# Design review: a minibinder for a Halorubrum DUF7344 protein

A tryptophan in a loop near the C terminus is the most distinctive residue of this site on the target, the DUF7344 domain-containing protein from Halorubrum. The site spans both helices and loops, and the binder is a 74-residue miniprotein.

Target sequence: MSGVTGPRNADEELTADTCLTLLSNAHRRAVLLTIYDRVADDVGDEPVPVEETVDGSIPEPVEMSLNHNHLPKLAEHDVVRWDREAGTVVAGSAFSRIEPFIARLDGDRERLPNDWRPDIDR

Starting binder sequence: SRRRRISRAEAESYMRYFARAVAEEARRRPGRAGAAEIFERALSALARILNLDLDEYEYYRPFFDAYYDYYYGD

Computed backbone of the complex, before any changes:
Amino acid sequence: MSGVTGPRNADEELTADTCLTLLSNAHRRAVLLTIYDRVADDVGDEPVPVEETVDGSIPEPVEMSLNHNHLPKLAEHDVVRWDREAGTVVAGSAFSRIEPFIARLDGDRERLPNDWRPDIDR
Amino acid sequence: SRRRRISRAEAESYMRYFARAVAEEARRRPGRAGAAEIFERALSALARILNLDLDEYEYYRPFFDAYYDYYYGD
Repeated sequence: MSGVTGPRNADEELTADTCLTLLSNAHRRAVLLTIYDRVADDVGDEPVPVEETVDGSIPEPVEMSLNHNHLPKLAEHDVVRWDREAGTVVAGSAFSRIEPFIARLDGDRERLPNDWRPDIDR
Repeated sequence: SRRRRISRAEAESYMRYFARAVAEEARRRPGRAGAAEIFERALSALARILNLDLDEYEYYRPFFDAYYDYYYGD
């Protein structure tokens, strides 16, 4: 019986530097921005398949990093809730904490590097 | 040639905005990991978000540092 995943320290609060750190990776941004858009459309509590948050044609090593690094990192801070068995994500209890950081940057996305939104729609 | 690049004015605005957020959090939570470490992590993350090259990073680092010191109160 491997894979014991003890709970994160429940007292650790999501901080500003952690929010920026979570946003500094393109794959984590793909997940967070998908949820951000769904929260803006009042469907943020509806689970979304992980493959819909990223380009569905990602290489297997990137998919492994997503499942073993990025999704666990986002879930540890409660910015998302990840159902590994269902393969879905949804806004977590701390999403409102990172949302203002996303809003500040995304509100001016026309001026950001092209990879800010992996599937930019202008 | 090239990719969209953030303007100098916009980069400075982001540096000011996020340095304030980081400094206010650091001030509210004495005993957290040292302020210098928090500062470096935030700056590195922001540089990655803005896709800054090395010259741009070195250029904006003093602005971020100055805004952090101003908002932290030191």

All structures and binding effects here are computed rather than measured, and they may be mistaken. Each step edits the parent sequence, meaning the best design so far, and is compared with it. Edits always refer to binder positions.

## Step 1: Y68E

The predicted affinity conferred by Y68E trails that of the parent sequence, so the edit is dropped. It replaces an aromatic ring in binder helix 3 with a carboxylate. Neither design has a reliable position on the target, so contacts cannot explain the difference.

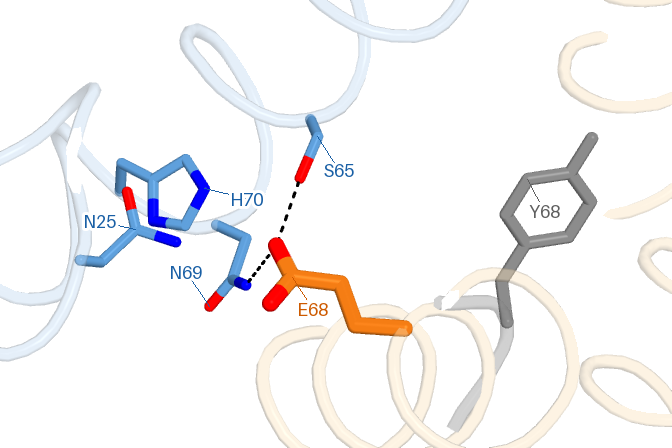
Y68E with the old binder laid onto the new pose, showing the old side chain in gray, the new one in orange, and target Asn25, Ser65, Asn69 and His70 in blue. Each close-up shows one of several predicted models, with close polar atoms joined by dashes; the discussion ignores those that don't recur across predictions.

## Step 2: F18Y

Modeling suggests that, upon F18Y, the binder loses affinity for the target. The edit adds a hydroxyl to a ring in helix 1, making it longer and more polar. Placement on the target is uncertain before and after, which leaves the cause open. The binder keeps Phe18.

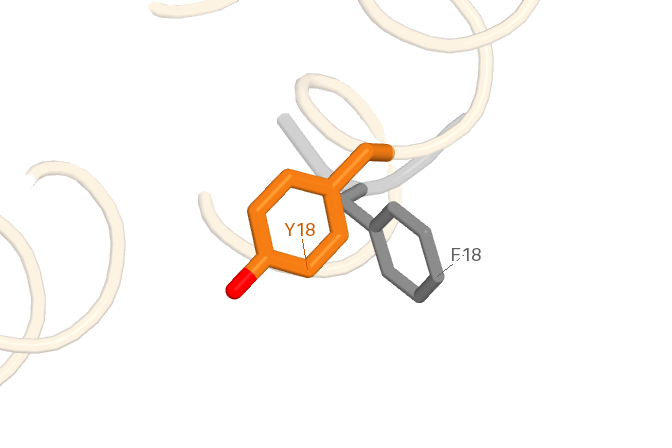
F18Y with the old binder laid onto the new pose and no target residue near enough to draw.

## Step 3: I38W

Engagement of the target by the I38W variant is predicted to wane. A branched aliphatic side chain in helix 2 gives way to a much larger indole. The bulk may be hard to accommodate, but neither design docks convincingly enough to show this. Ile38 stays in the binder.

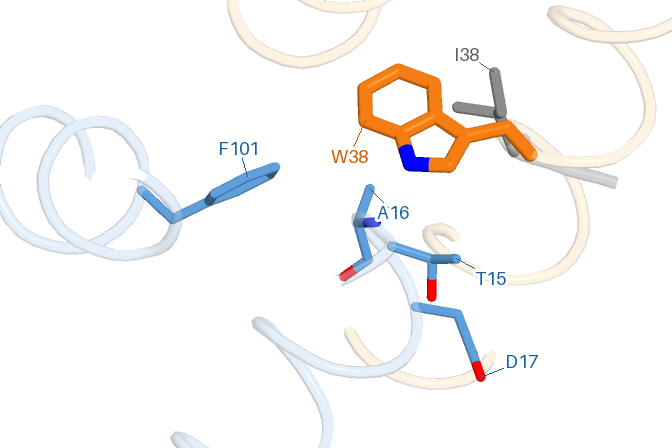
I38W with the old binder overlaid on the new pose, beside target Thr15, Ala16, Asp17 and Phe101.

## Step 4: A21G

The thing to know about A21G is that it weakens the computed interaction with the target. Glycine removes a methyl group from helix 1 and generally makes helices less stable. That is only a possible cause, since neither design offers dependable contacts. The edit is set aside.

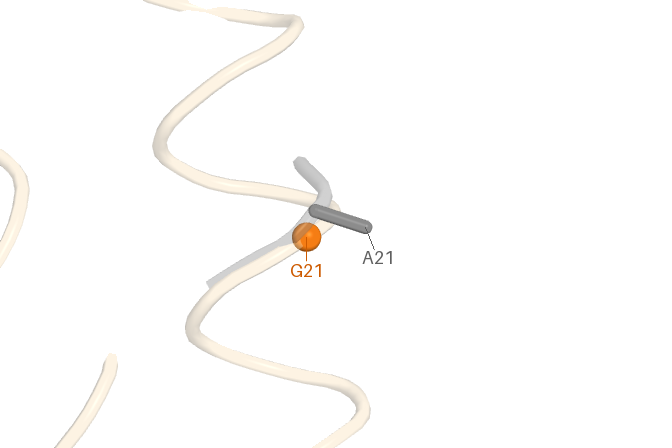
A21G with the old binder superposed on the new pose and no target residue within drawing distance.

## Step 5: R3N/E10Y

Were the binder to take on R3N/E10Y, the expected result would be a loss of binding. The pair removes a positive charge from the N-terminal loop and trades an acid in helix 1 for an aromatic ring. The binding geometry remains unresolved, and the loss cannot be assigned to either edit. Neither is kept.

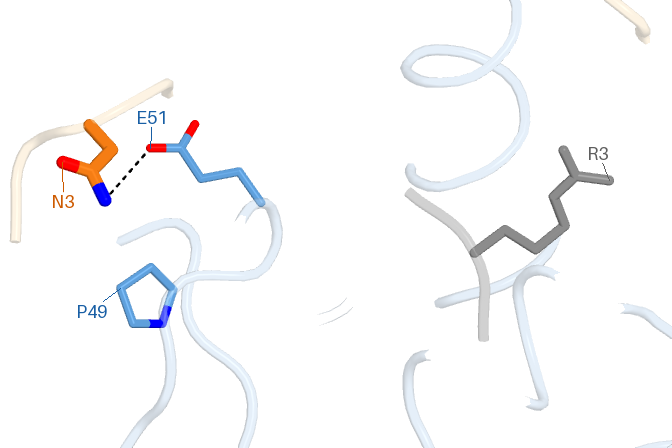
R3N with the old binder laid onto the new pose, beside target Pro49 and Glu51.

## Step 6: R32H

The modeled grip of the R32H variant on the target loosens. In the binder loop between helices 1 and 2, a long cationic side chain becomes a shorter, mostly neutral ring. There is no trustworthy interface from which to read a reason. The starting design remains the parent sequence.

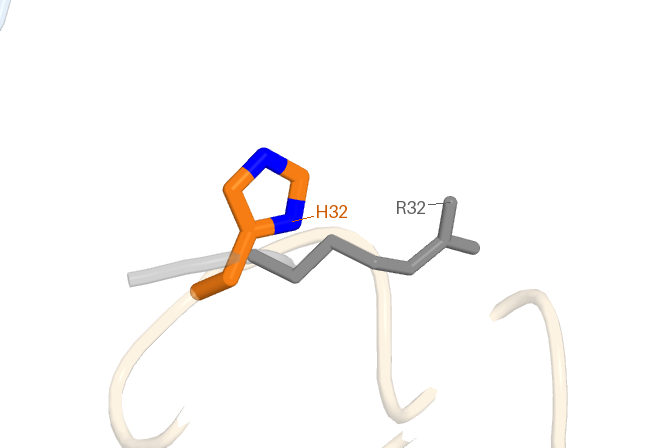
R32H with the old binder overlaid on the new pose and no target residue close enough to show.

## Step 7: S13E

The predicted affinity conferred by S13E far exceeds that of the parent sequence. With serine at this helix 1 position, the binder has no settled placement. In the variant, binder Glu13 forms a salt bridge with target Arg104.

Glutamate supplies both the reach and the negative charge that serine lacks, and pairing with the arginine plausibly helps fix the binder's orientation. Its greater preference for helices may also contribute. The S13E variant becomes the parent sequence.

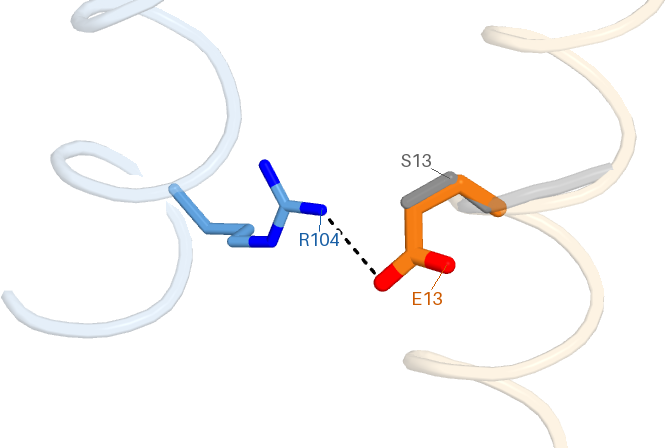
S13E shown with target Arg104.

## Step 8: A21I/D74Q

Modeling suggests that, upon A21I/D74Q, the binder gains affinity for the target. In binder helix 1, Ala21 rests against target Phe101, and Ile21 meets the same ring with a larger hydrophobic surface. The binder's C-terminal residue makes no lasting contact as either aspartate or glutamine. Elsewhere, binder Val22 loses its packing against target Ala16 and Asp17.

Fuller coverage of the phenylalanine is an appealing explanation, but D74Q also changes the binder's charge, and neither edit is tested alone. Both enter the parent sequence.

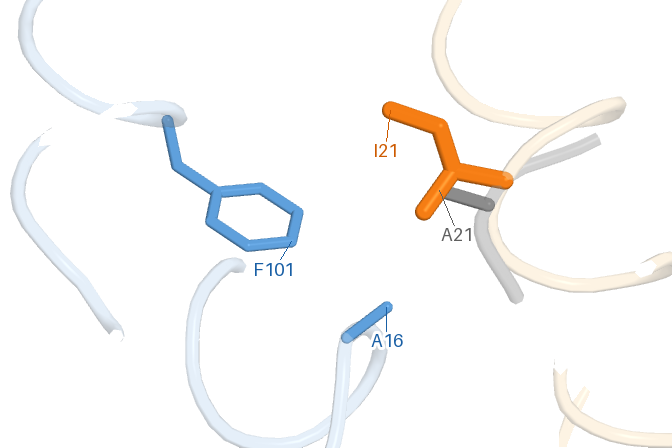
A21I shown with target Ala16 and Phe101.

## Step 9: E25M

Engagement of the target by the E25M variant is predicted to wane sharply. Glu25, in binder helix 1, lies against target Thr15 and Ala16 and hydrogen-bonds to the Ala16 backbone, despite the nearby negative charge of target Asp17. Methionine keeps the packing and removes the repulsion, while binder Arg41 gains contact with Asp17. The hydrogen bond, however, disappears.

Target Ala16 sits at the start of a helix, where backbone NH groups lack their usual partners. An acceptor there appears to be worth more than relief from the like charge. The edit is rejected.

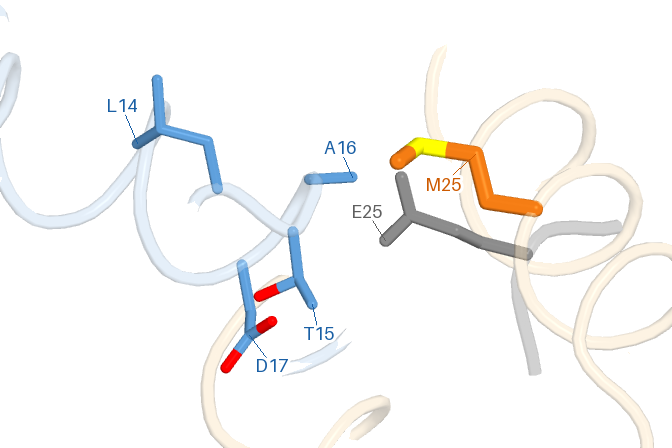
E25M shown with target Leu14, Thr15, Ala16 and Asp17.

## Step 10: E37A/L50K

The thing to know about E37A/L50K is that it greatly weakens the predicted interaction. Both positions are in binder helix 2, where Glu37 has no consistent target partner and Leu50 only grazes target Leu112 and Pro113. The variant cannot be placed reliably on the target.

Such light contacts do not account for so large a loss. Lysine might disturb the binder's own hydrophobic packing, but its effect cannot be separated from that of the alanine. Both edits are dropped.

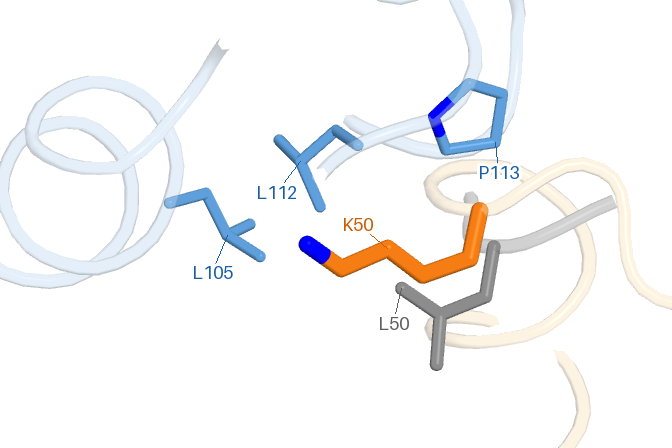
L50K with the variant laid onto the earlier design's pose, beside target Leu105, Leu112 and Pro113.

## Step 11: Y14R

Were the binder to take on Y14R, the expected result would be a large loss of binding. Tyr14, in binder helix 1, nestles against target Arg104, Leu105 and Leu112. With arginine in its place, no well-defined complex emerges.

The ring probably suits the leucines and the aliphatic stem of Arg104, whereas the edit would bring a positive charge up to an already positive target residue. The binder retains Tyr14.

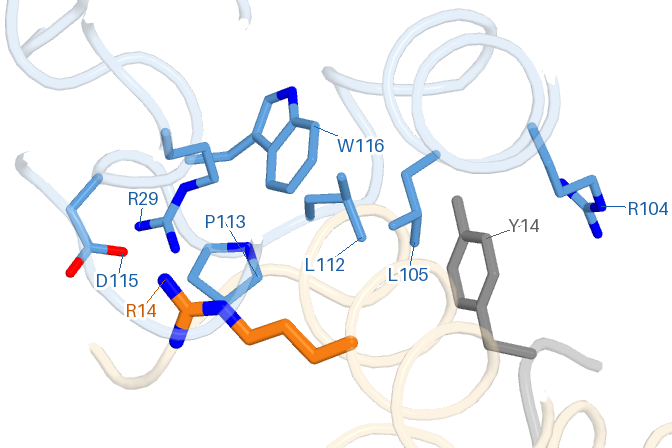
Y14R with the variant overlaid on the earlier pose, among target residues including Arg104, Leu105, Leu112 and Trp116.

## Step 12: R4F

The modeled grip of the R4F variant on the target loosens markedly. Arg4, in the binder's N-terminal loop, brushes the target stretch from Glu110 to Asn114. With phenylalanine, the docking becomes uncertain.

A flexible hydrogen-bond donor may suit this largely polar stretch better than a hydrophobic ring does, although the faint contacts hardly explain the size of the effect. The parent sequence is unchanged.

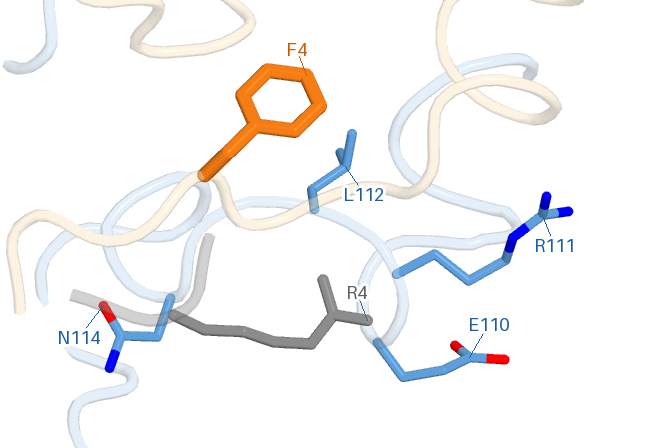
R4F with the variant superposed on the earlier pose, beside target Glu110, Arg111, Leu112 and Asn114.

## Step 13: I49P

The computed affinity conferred by I49P falls far below that of the parent sequence. Ile49, in binder helix 2, fits against a mostly hydrophobic patch formed by target Leu20, Leu23, Ser24, Leu105 and Trp116, the site's tryptophan. The proline variant has no clear binding mode.

Proline offers less side chain to this patch and lacks the backbone NH that a helix uses, so it may damage both the packing and the helix. Ile49 is kept.

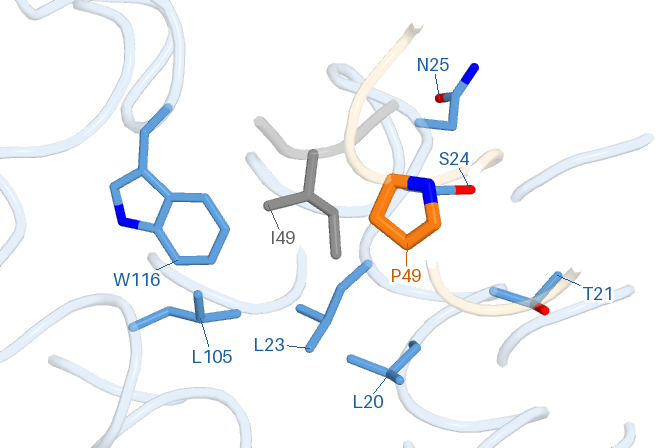
I49P with the variant laid onto the earlier pose, among target residues including Leu20, Leu23, Ser24, Leu105 and Trp116.

## Step 14: E25D

Modeling suggests that, upon E25D, the binder gains a great deal of affinity. Like the glutamate it replaces in helix 1, binder Asp25 touches target Ala16, hydrogen-bonds to its backbone and sits near the like charge of target Asp17. It gives up contact with target Thr15, which binder Arg29 now meets.

The shorter side chain may make the same hydrogen bond while sacrificing less flexibility, and it may leave room for Arg29. E25D joins the parent sequence.

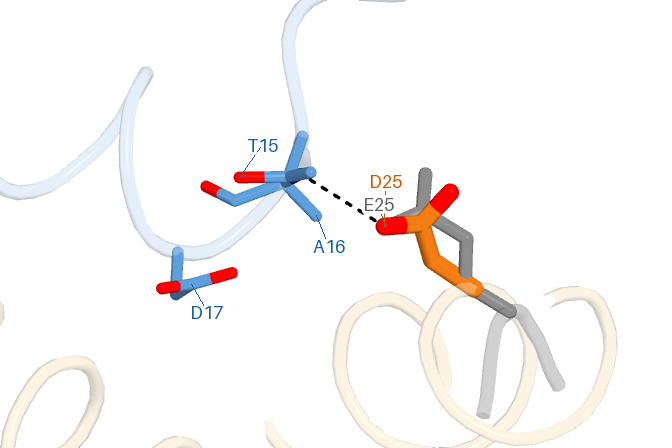
E25D shown with target Thr15, Ala16 and Asp17.

## Step 15: A45L

Engagement of the target by the A45L variant is predicted to fall steeply. Ala45, in binder helix 2, sits against target Leu20 and Thr21, and the leucine variant loses any dependable placement.

Where a methyl group already reaches the opposing helix, there is probably little spare room, and leucine could wedge the surfaces apart. The binder keeps Ala45.

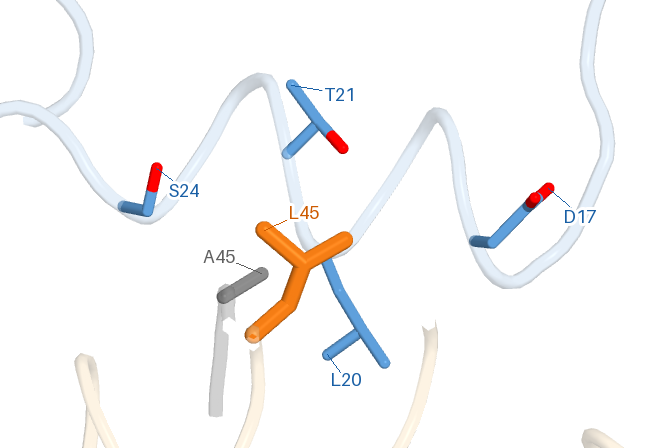
A45L with the variant overlaid on the earlier pose, beside target Asp17, Leu20, Thr21 and Ser24.

## Step 16: D25Y

The thing to know about D25Y is that it severely weakens the modeled interaction. Tyrosine at this helix 1 position lies against target Thr15 and Ala16 and removes the like-charge pairing with target Asp17, but it loses the hydrogen bond to the Ala16 backbone. Binder Tyr14 gains a hydrogen bond to target Asp108, and binder Arg41 gains contact with Asp17, yet these do not compensate.

As with methionine, the likely lesson is that packing cannot replace a well-placed carboxylate here. Asp25 stays in the parent sequence.

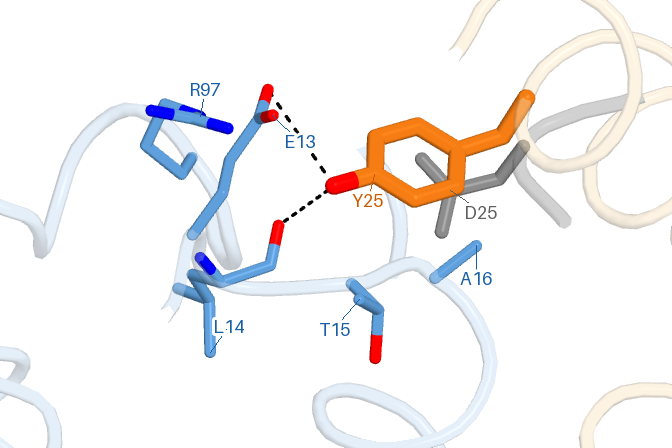
D25Y shown with target Glu13, Leu14, Thr15, Ala16 and Arg97.

## Step 17: F18D

Were the binder to take on F18D, the predicted result would be a major loss of binding. Phe18, in binder helix 1, is set among target Leu20, Phe101, Arg104 and Leu105. The aspartate variant finds no convincing position on the target.

Removing the ring and burying a charge probably costs more than any attraction to Arg104 returns. Tyrosine also fares worse here, though in the starting design, which is consistent with a preference for a nonpolar side chain. The edit is dropped.

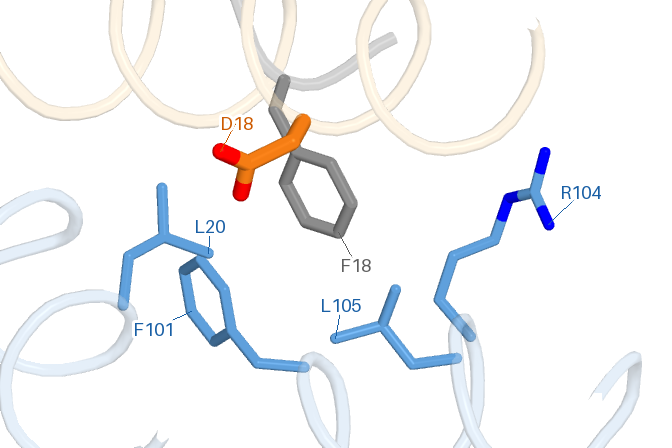
F18D with the variant laid onto the earlier pose, beside target Leu20, Phe101, Arg104 and Leu105.

## The resulting design

The best design in the series is the step 14 variant, which carries S13E/A21I/E25D/D74Q. Its predicted binding is far better than that of the starting design, and its interface is modeled with confidence.

Final binder sequence: SRRRRISRAEAEEYMRYFARIVAEDARRRPGRAGAAEIFERALSALARILNLDLDEYEYYRPFFDAYYDYYYGQ

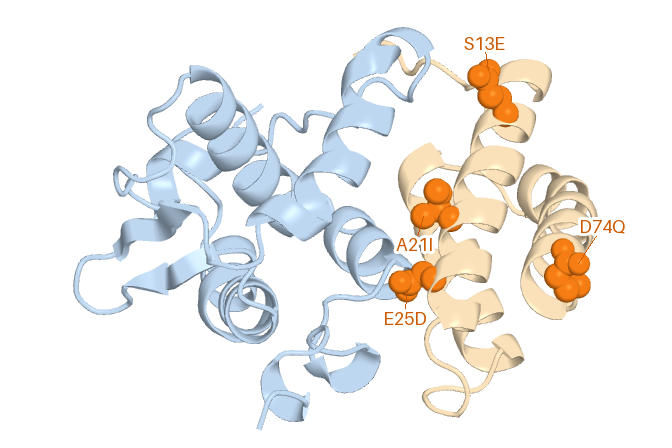
The whole final complex, with the target in pale blue, the binder in pale orange and the side chains that differ from the start as orange spheres.

## What this target wants from a binder

The predictions favor a hydrophobic center presented by two binder helices. On helix 1, aromatic Tyr14 and Phe18 together cover target Leu20, Phe101, Arg104, Leu105 and Leu112. Binder Ile21 also meets Phe101, although its benefit is seen only alongside D74Q. On helix 2, position 49 suits a branched hydrophobic residue facing target Leu23, Leu105 and Trp116, while position 45 suits a small one against target Leu20 and Thr21.

Around this center, the clearest predicted gains come from two binder acids. Glutamate at position 13 pairs with target Arg104 and, in the final model, Arg111. Aspartate at position 25 bonds to the target Ala16 backbone and outranks glutamate. Arginine is favored at binder position 4, where it ends up hydrogen-bonding to the backbone of target Glu110 and Arg111. Salt bridges from binder Arg29 to target Glu13 and from binder Arg41 to target Asp17 are also modeled, but no edit tests them.

The predictions argue against charges in place of the rings at binder positions 14 and 18, bulk at 45, proline at 49 and phenylalanine at 4. They also argue against trading the carboxylate at 25 for a larger neutral side chain, even with target Asp17 close by.